# Helical minibinders against a SpoVT-AbrB domain-containing protein

A surface that mixes hydrocarbon with charge poses a double problem: a binder must cover the nonpolar patches without leaving nearby charged groups stranded from water. The SpoVT-AbrB domain-containing protein of Cytobacillus firmus presents such a surface, with valine, leucine and phenylalanine lying among lysines. All structures and outcomes here are computed, and none has been tested by experiment.

Target sequence: MYVKKLTKNGQILLPAAIYRLLGIKDGEFVFIYEEDNQLVVSNLPEDDHLNKCIFRNGKLSIPMELRNILKIDTNTLLLLQAYPEKGFIKIMKFIENQAHNLEHGL

Starting binder, 64 residues: EEITTAEMMKILEKIIAQLKKEIAEAKKEAEEGEEEDEDDEEEIEQMKELLKELEKYLEKLKSQ

This is the structural model for those sequences.
Amino acid sequence: MYVKKLTKNGQILLPAAIYRLLGIKDGEFVFIYEEDNQLVVSNLPEDDHLNKCIFRNGKLSIPMELRNILKIDTNTLLLLQAYPEKGFIKIMKFIENQAHNLEHGL
Amino acid sequence: EEITTAEMMKILEKIIAQLKKEIAEAKKEAEEGEEEDEDDEEEIEQMKELLKELEKYLEKLKSQ
Repeated sequence: MYVKKLTKNGQILLPAAIYRLLGIKDGEFVFIYEEDNQLVVSNLPEDDHLNKCIFRNGKLSIPMELRNILKIDTNTLLLLQAYPEKGFIKIMKFIENQAHNLEHGL
Repeated sequence: EEITTAEMMKILEKIIAQLKKEIAEAKKEAEEGEEEDEDDEEEIEQMKELLKELEKYLEKLKSQ
């Protein structure tokens, strides 16, 4: 379980432990989509019309459309959790107000 | 499905410990000097800033 922020270029750094565990290699495409107000990243092709992003130098660009839907900017704390048995990474907002509001969700 | 303050603190402690490990690993790779990159130094600095933010948040939860 990791916390990251976007770079100024809209990229997120994937920890080496995560992308090695899922077998994601430098220069490969990964699929990224929104599900239940979270981002899902997978290198297993399940649907050809999913957004594709290139994974390079340990980084992944999050499409502007998805950043707009989820209201993610460079100040947003993002929680990364790997599900290697299922072949994906979930990325979700980790915000300070979650402790005060205690709303549903992670 | 609310997360208690105690549960949030435990999660945050694990995240902080992992981030410290990440920073140490990144520094070790940079010191070995084979592939120094401007992005590596910037990424380490960003992780250090994030660590400070998370530690401040944990301290705030402890004071509640």

The binder's first helix lies against target Met1, Tyr2, Val3 and Phe94, while its second meets target Val3, Lys4, Lys5, Leu13 and Lys59. Each design mutates the running best, initially this starting binder.

## Isoleucine 11 to leucine and leucine 61 to valine

Binder Ile11, in the first helix, grazes target Met1, while Leu61, in the second, makes no lasting contact. The variant is predicted to bind about as tightly as the running best and is not kept. Leu11 packs against target Met1 and Phe94 without evident benefit, and Val61 stays clear of the interface.

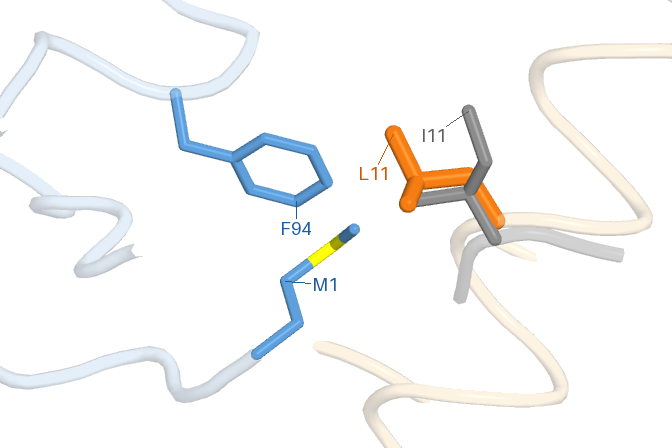
Isoleucine 11 to leucine beside target Met1 and Phe94, with the old side chain gray, the new one orange and target residues blue. These views use one predicted model apiece and draw its polar contacts as dashes; some don't hold up in repeat predictions, and the text doesn't count them.

## Glutamine 46 to leucine and leucine 50 to tyrosine

In the second helix, Gln46 brushes target Thr7 and Leu50 rests on target Val3 and Lys4. Predicted binding falls sharply, and no reliable bound arrangement emerges. Tyrosine may be too bulky for position 50, although the loss of a polar group at 46 could also matter.

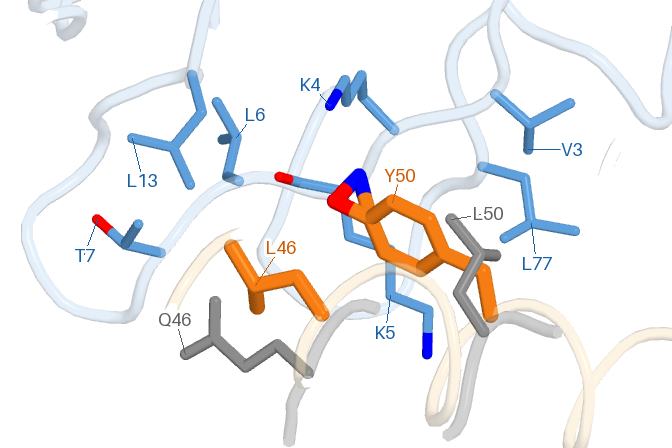
Leucine 50 to tyrosine and glutamine 46 to leucine near target Val3, Lys4 and Thr7.

## Isoleucine 15 to methionine and glutamate 22 to phenylalanine

In the first helix, Ile15 covers target Met1, Val3 and Phe94; Glu22 lies against target Tyr2 and forms a salt bridge with Lys4. Modelled association is strongly disfavored relative to the running best, with no dependable placement. Phenylalanine cannot pair with lysine, and flexible methionine may pack less snugly; either could be responsible.

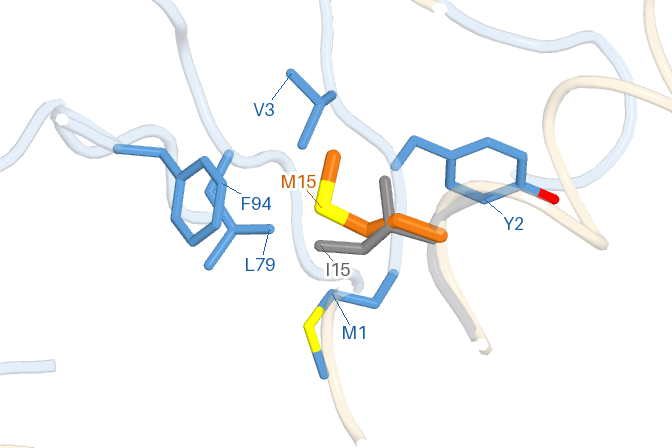
Isoleucine 15 to methionine, overlaid on the earlier pose, near target Met1, Val3 and Phe94.

## Glutamate 2 to asparagine and tyrosine 57 to phenylalanine

Glu2, in the binder's N-terminal loop, skims target Leu102, and Tyr57, in the second helix, skims target Ile95. Calculations indicate that the pair is neutral toward complex formation, so it is set aside. Neither replacement holds a contact, suggesting that the original ones contribute little.

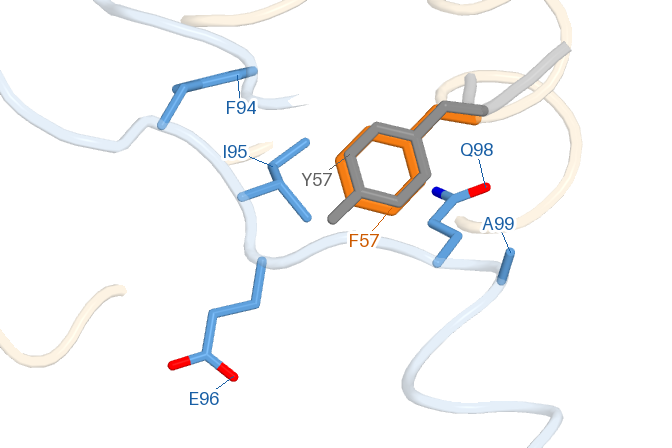
Tyrosine 57 to phenylalanine near target Phe94, Ile95 and Glu96.

## Glutamate 1 to isoleucine and glutamine 46 to glutamate

Binder Glu1 has no stable partner, and Gln46 only just reaches target Thr7. We expect binding on par with the running best, which stands. Ile1 remains unengaged and Glu46 still brushes Thr7, although the binder shifts and its Leu50 loses contact with target Val3.

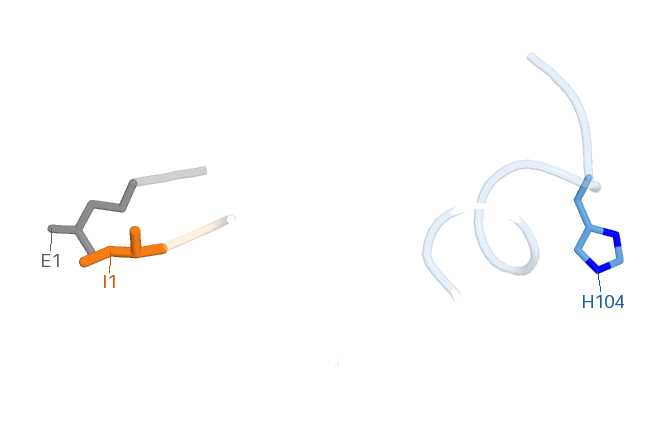
Glutamate 1 to isoleucine near target His104.

## Glutamate 22 to lysine and aspartate 39 to lysine

Glu22 pairs with target Lys4, and Asp39, in the second helix, with target Lys59. The model says these mutations greatly weaken the interface, leaving the binder's position unresolved. Both put positive charge where lysines had acidic partners, so repulsion is a likely cause.

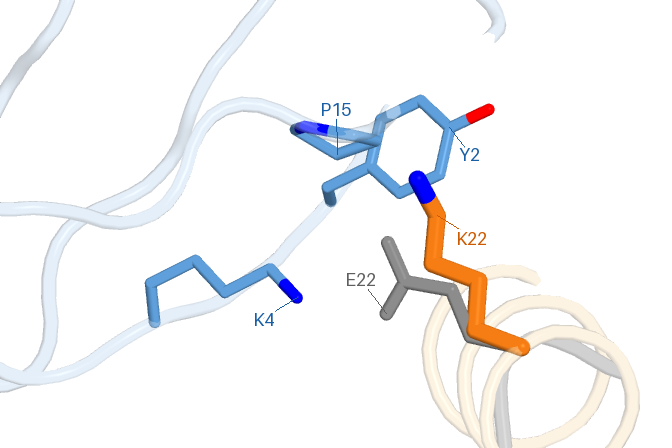
Glutamate 22 to lysine, overlaid on the earlier pose, near target Tyr2, Lys4 and Pro15.

## Isoleucine 15 to valine, glutamate 22 to alanine and glutamate 43 to isoleucine

Ile15 sits on the target's nonpolar patch and Glu22 pairs with target Lys4. Glu43, in the second helix, touches target Leu13 and pairs with Lys59. The variant is predicted to bind far less tightly, and no credible complex forms. Shrinking a packing residue while removing salt bridges plausibly costs too much, but the effects cannot be separated.

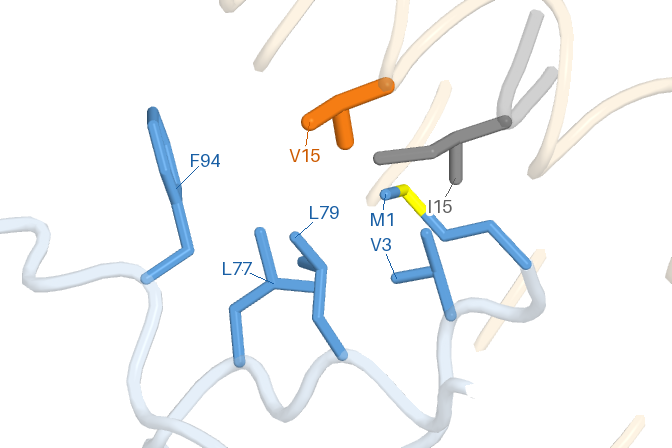
Isoleucine 15 to valine near target Met1, Val3 and Phe94.

## Glutamate 1 to arginine and glutamine 64 to methionine

Neither terminal residue of the binder holds onto the target. Predicted binding is flat, and the running best is unchanged. Arg1 finds no partner and Met64 merely grazes target Leu102 and Leu106, probably too lightly to matter.

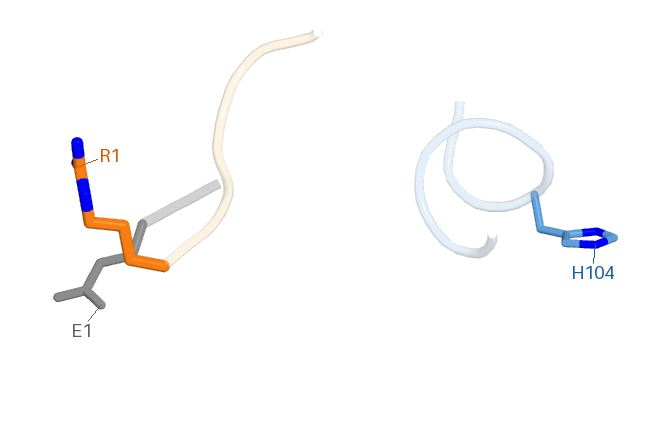
Glutamate 1 to arginine near target His104.

## Leucine 12 to lysine and tyrosine 57 to phenylalanine

Leu12, in the first helix, packs against target Phe94, while Tyr57 skims target Ile95. Modelled association is heavily disfavored, with no trustworthy arrangement. Since Phe57 was tolerated earlier, suspicion falls on Lys12, which would bring a charged group onto a nonpolar contact.

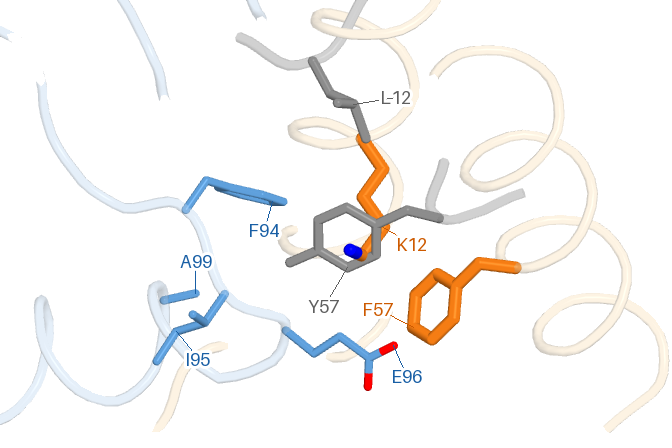
Tyrosine 57 to phenylalanine and leucine 12 to lysine near target Phe94 and Ile95.

## Glutamate 1 to glutamine, isoleucine 15 to threonine and glutamate 53 to methionine

Glu1 is unengaged, Ile15 covers target Met1, Val3 and Phe94, and Glu53, in the second helix, pairs with target Lys5. Calculations indicate that these mutations strongly disfavor complex formation, and the binder cannot be placed reliably. Position 1 has tolerated change, so the likelier causes are threonine's hydroxyl on a nonpolar patch and the missing salt bridge.

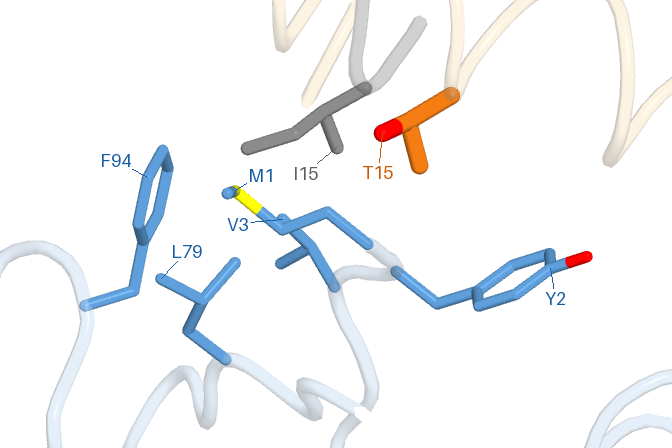
Isoleucine 15 to threonine near target Met1, Val3 and Phe94.

## Glutamate 22 to aspartate and leucine 54 to phenylalanine

Glu22 reaches target Tyr2 and Lys4, and Leu54, in the second helix, rests on target Val3. We expect much weaker binding than the running best's, and the modelled placement is uncertain. Aspartate keeps the charge but may fall short of Lys4, while phenylalanine may crowd Val3.

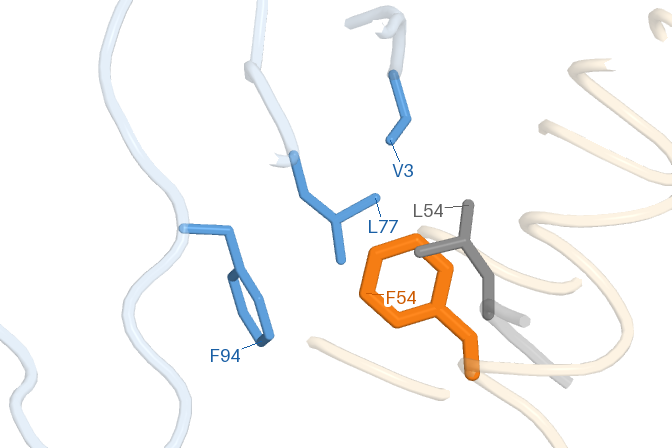
Leucine 54 to phenylalanine near target Val3, Leu77 and Phe94.

## Lysine 14 to histidine and tyrosine 57 to lysine

Lys14, in the first helix, has no regular partner, and Tyr57 hardly touches target Ile95. The model says this pair strengthens the interface, and it becomes the running best. His14 brushes target Met1, and Lys57 packs against target Leu77, perhaps because its flexible hydrocarbon stem reaches where a rigid ring cannot. Either mutation could supply the gain.

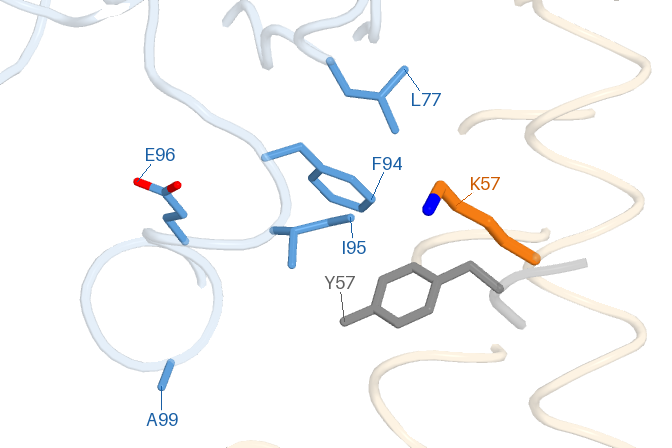
Tyrosine 57 to lysine near target Leu77, Ile95 and Glu96.

## Leucine 50 to methionine and glutamate 53 to phenylalanine

Leu50 now spans target Val3, Lys4 and Lys5, and Glu53 pairs with that same Lys5. The variant is predicted to bind much less tightly, with no convincing bound geometry. Phenylalanine removes the salt bridge, and unbranched methionine may fit leucine's place poorly.

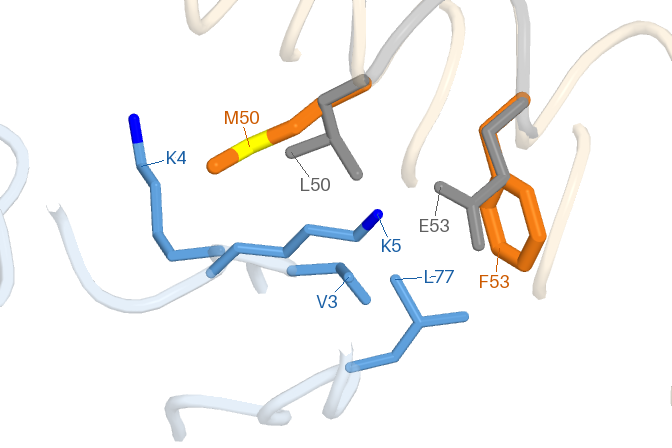
Leucine 50 to methionine and glutamate 53 to phenylalanine, overlaid on the earlier pose, near target Val3, Lys4 and Lys5.

## Glutamate 42 to glutamine and leucine 50 to methionine

Glu42, in the second helix, pairs with target Lys8, while Leu50 covers target Val3 through Lys5. Predicted binding drops steeply, and the placement is again unreliable. The recurrence of Met50 casts suspicion on it, but both designs containing it also remove an acid that pairs with lysine.

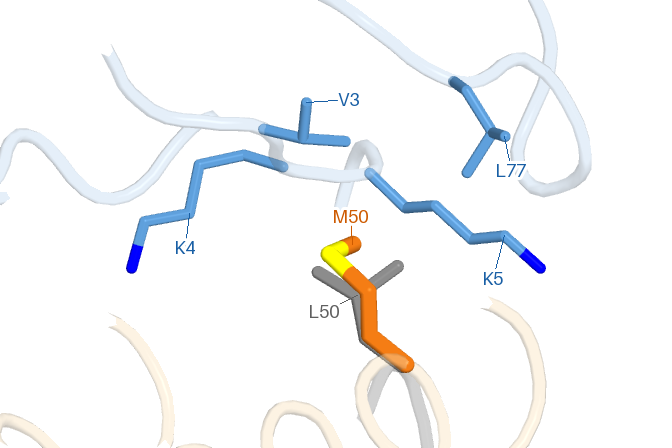
Leucine 50 to methionine, overlaid on the earlier pose, near target Val3, Lys4 and Lys5.

## Glutamate 2 to leucine and methionine 8 to glutamine

Glu2 now lacks a steady contact, and Met8, in the first helix, lies against target Phe94 and Gln98. Modelled association is favored over the running best, and both mutations are carried forward. Leu2 packs against target Asn97, and Gln8 against target Glu96 and Asn97. Binder Glu1 and Ile3 gain backbone-to-backbone hydrogen bonds with target Ala99 and Asn97, respectively. This pairing of loops plausibly explains the improvement, though neither mutation is tested alone.

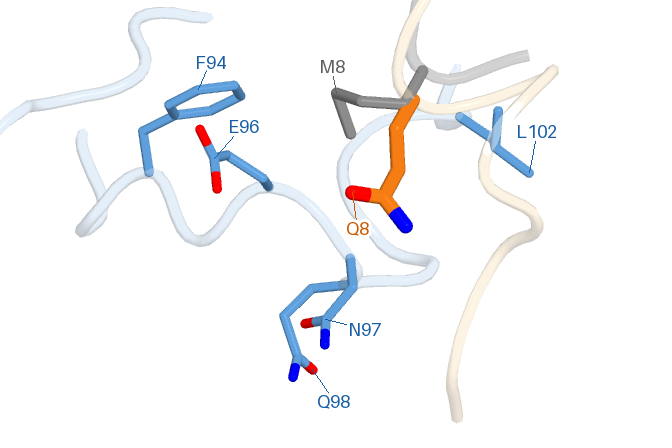
Methionine 8 to glutamine near target Phe94, Glu96, Asn97 and Gln98.

## Glutamate 7 to isoleucine and glutamine 8 to glutamate

Glu7, in the first helix, grazes target Leu102, and Gln8 packs against target Glu96 and Asn97. Calculations indicate that the pair strongly disfavors complex formation. Ile7 holds no contact and Glu8 only skims the target. Although binder Leu54 gains packing on target Val3, the new backbone hydrogen bonds and Leu2's contact disappear. Repulsion between Glu8 and target Glu96 may pry the loops apart.

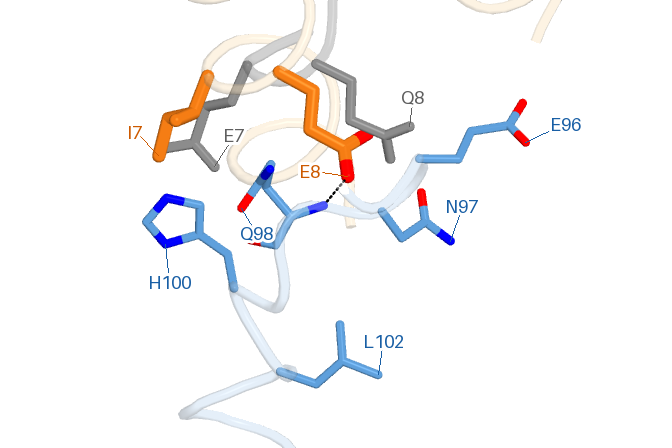
Glutamine 8 to glutamate and glutamate 7 to isoleucine near target Glu96, Asn97 and Leu102.

## Glutamine 18 to asparagine and glutamine 46 to histidine

Gln18, in the first helix, packs against and hydrogen-bonds to target Tyr2; Gln46 lightly touches target Lys5, Leu6 and Thr7. We expect stronger binding, making this the running best. Asn18 stays against Tyr2 but bonds to the backbone of target Met1. His46 bonds to the backbone of Lys5 and packs on Lys5 and Thr7, while binder Glu7 settles against target Leu102. Both new side chains seem well sized to reach exposed backbone groups.

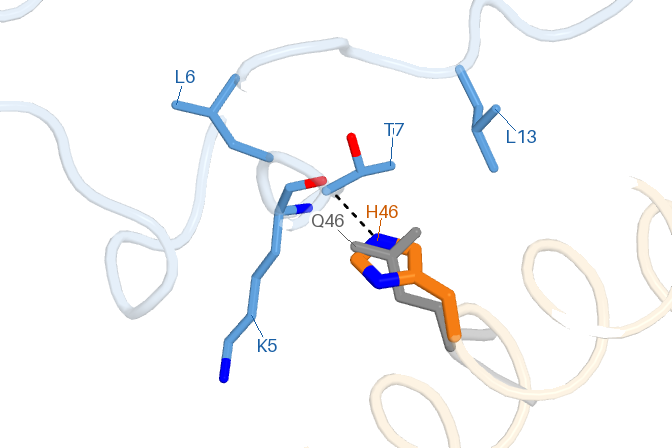
Glutamine 46 to histidine near target Lys5, Leu6 and Thr7.

## Glutamate 1 to serine, isoleucine 15 to leucine and glutamate 43 to asparagine

Glu1 bonds through its backbone to target Ala99, Ile15 covers target Met1, Val3 and Phe94, and Glu43 contacts target Leu13 and pairs with Lys59. The model says the trio strengthens the interface, and all are retained. Ser1 keeps the backbone bond, Leu15 additionally reaches target Tyr2 and Leu79, and Asn43 keeps Leu13 but gives up the salt bridge.

Elsewhere, binder His14 packs on target Met1, Glu25 pairs with target Arg20 and Asp39 hydrogen-bonds to target Asn57, while contacts with target Asn101 and Leu102 lapse. Leucine's branching, farther from the backbone, may suit the patch better, but the credit cannot be divided.

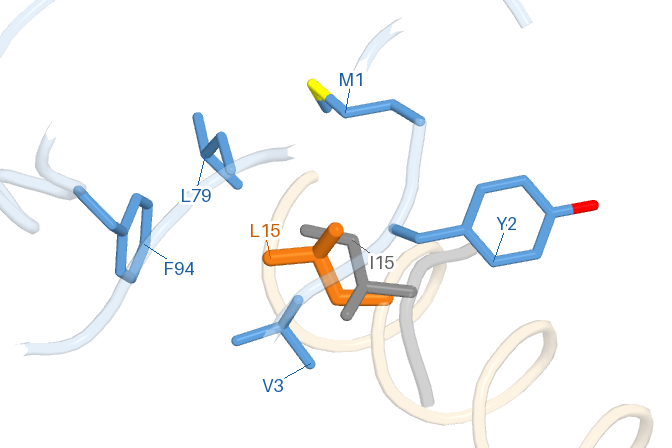
Isoleucine 15 to leucine near target Met1, Tyr2, Val3, Leu79 and Phe94.

## Glutamate 45 to alanine and leucine 50 to isoleucine

Glu45, in the second helix, makes no sustained contact, while Leu50 spans target Val3, Lys4 and Lys5. The variant is predicted to bind less tightly and is dropped. Ala45 is unengaged and Ile50 keeps leucine's partners, so their own contacts do not explain the decline. Binder Glu53 gains target Leu77, but Ile11 loses target Phe94 and Asp39 loses target Asn57, suggesting a small change in seating.

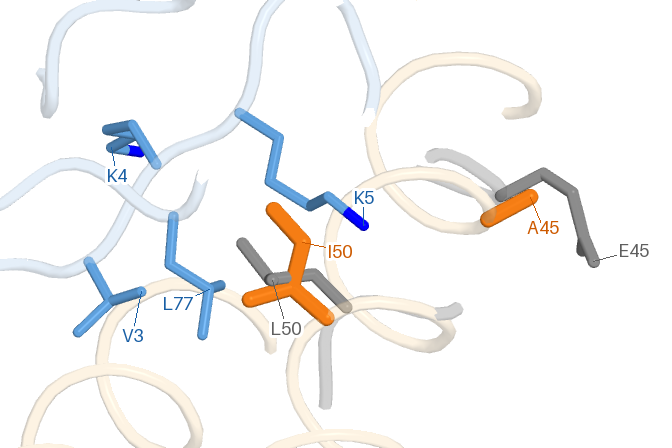
Leucine 50 to isoleucine and glutamate 45 to alanine near target Val3, Lys4 and Lys5.

## What the target asks of a binder

The best design overall is the one that introduces Ser1, Leu15 and Asn43, and it retains Leu2, Gln8, His14, Asn18, His46 and Lys57. Its interface is modelled with confidence, and it is predicted to bind far better than the starting binder.

Final sequence: SLITTAEQMKILEHLIANLKKEIAEAKKEAEEGEEEDEDDEENIEHMKELLKELEKKLEKLKSQ

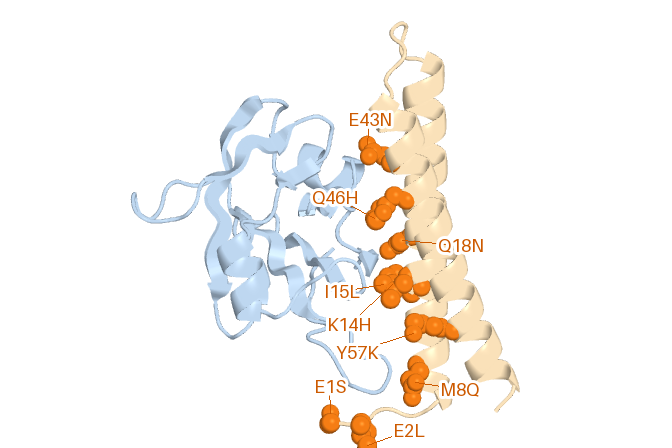
The final complex, with the target pale blue, the binder pale orange and side chains that differ from the start as orange spheres.

The predictions favor an aliphatic center: binder Ile11 and Leu12 on target Phe94, Leu15 across the patch from target Met1 to Phe94, and Leu50 and Leu54 on target Val3. Around it they favor acids at binder positions 22, 39 and 53, facing target Lys4, Lys59 and Lys5, with Glu25 facing target Arg20. Position 43 can do without its charge.

At the edges, they favor binder Asn18 and His46 bonding to the target backbone, Lys57 lying on target Leu77 and pairing with Glu96, and a neutral Gln8 beside an N-terminal loop bonded to target Asn97 and Ala99.

The modelled outcomes argue against charge at binder position 12, small or polar residues at 15, replacing Leu50, an aromatic ring at 54, an acid at 8, and shortening, removing or reversing the acids at 22, 39 and 53. Because every design changes several residues together, these remain inferences about individual positions.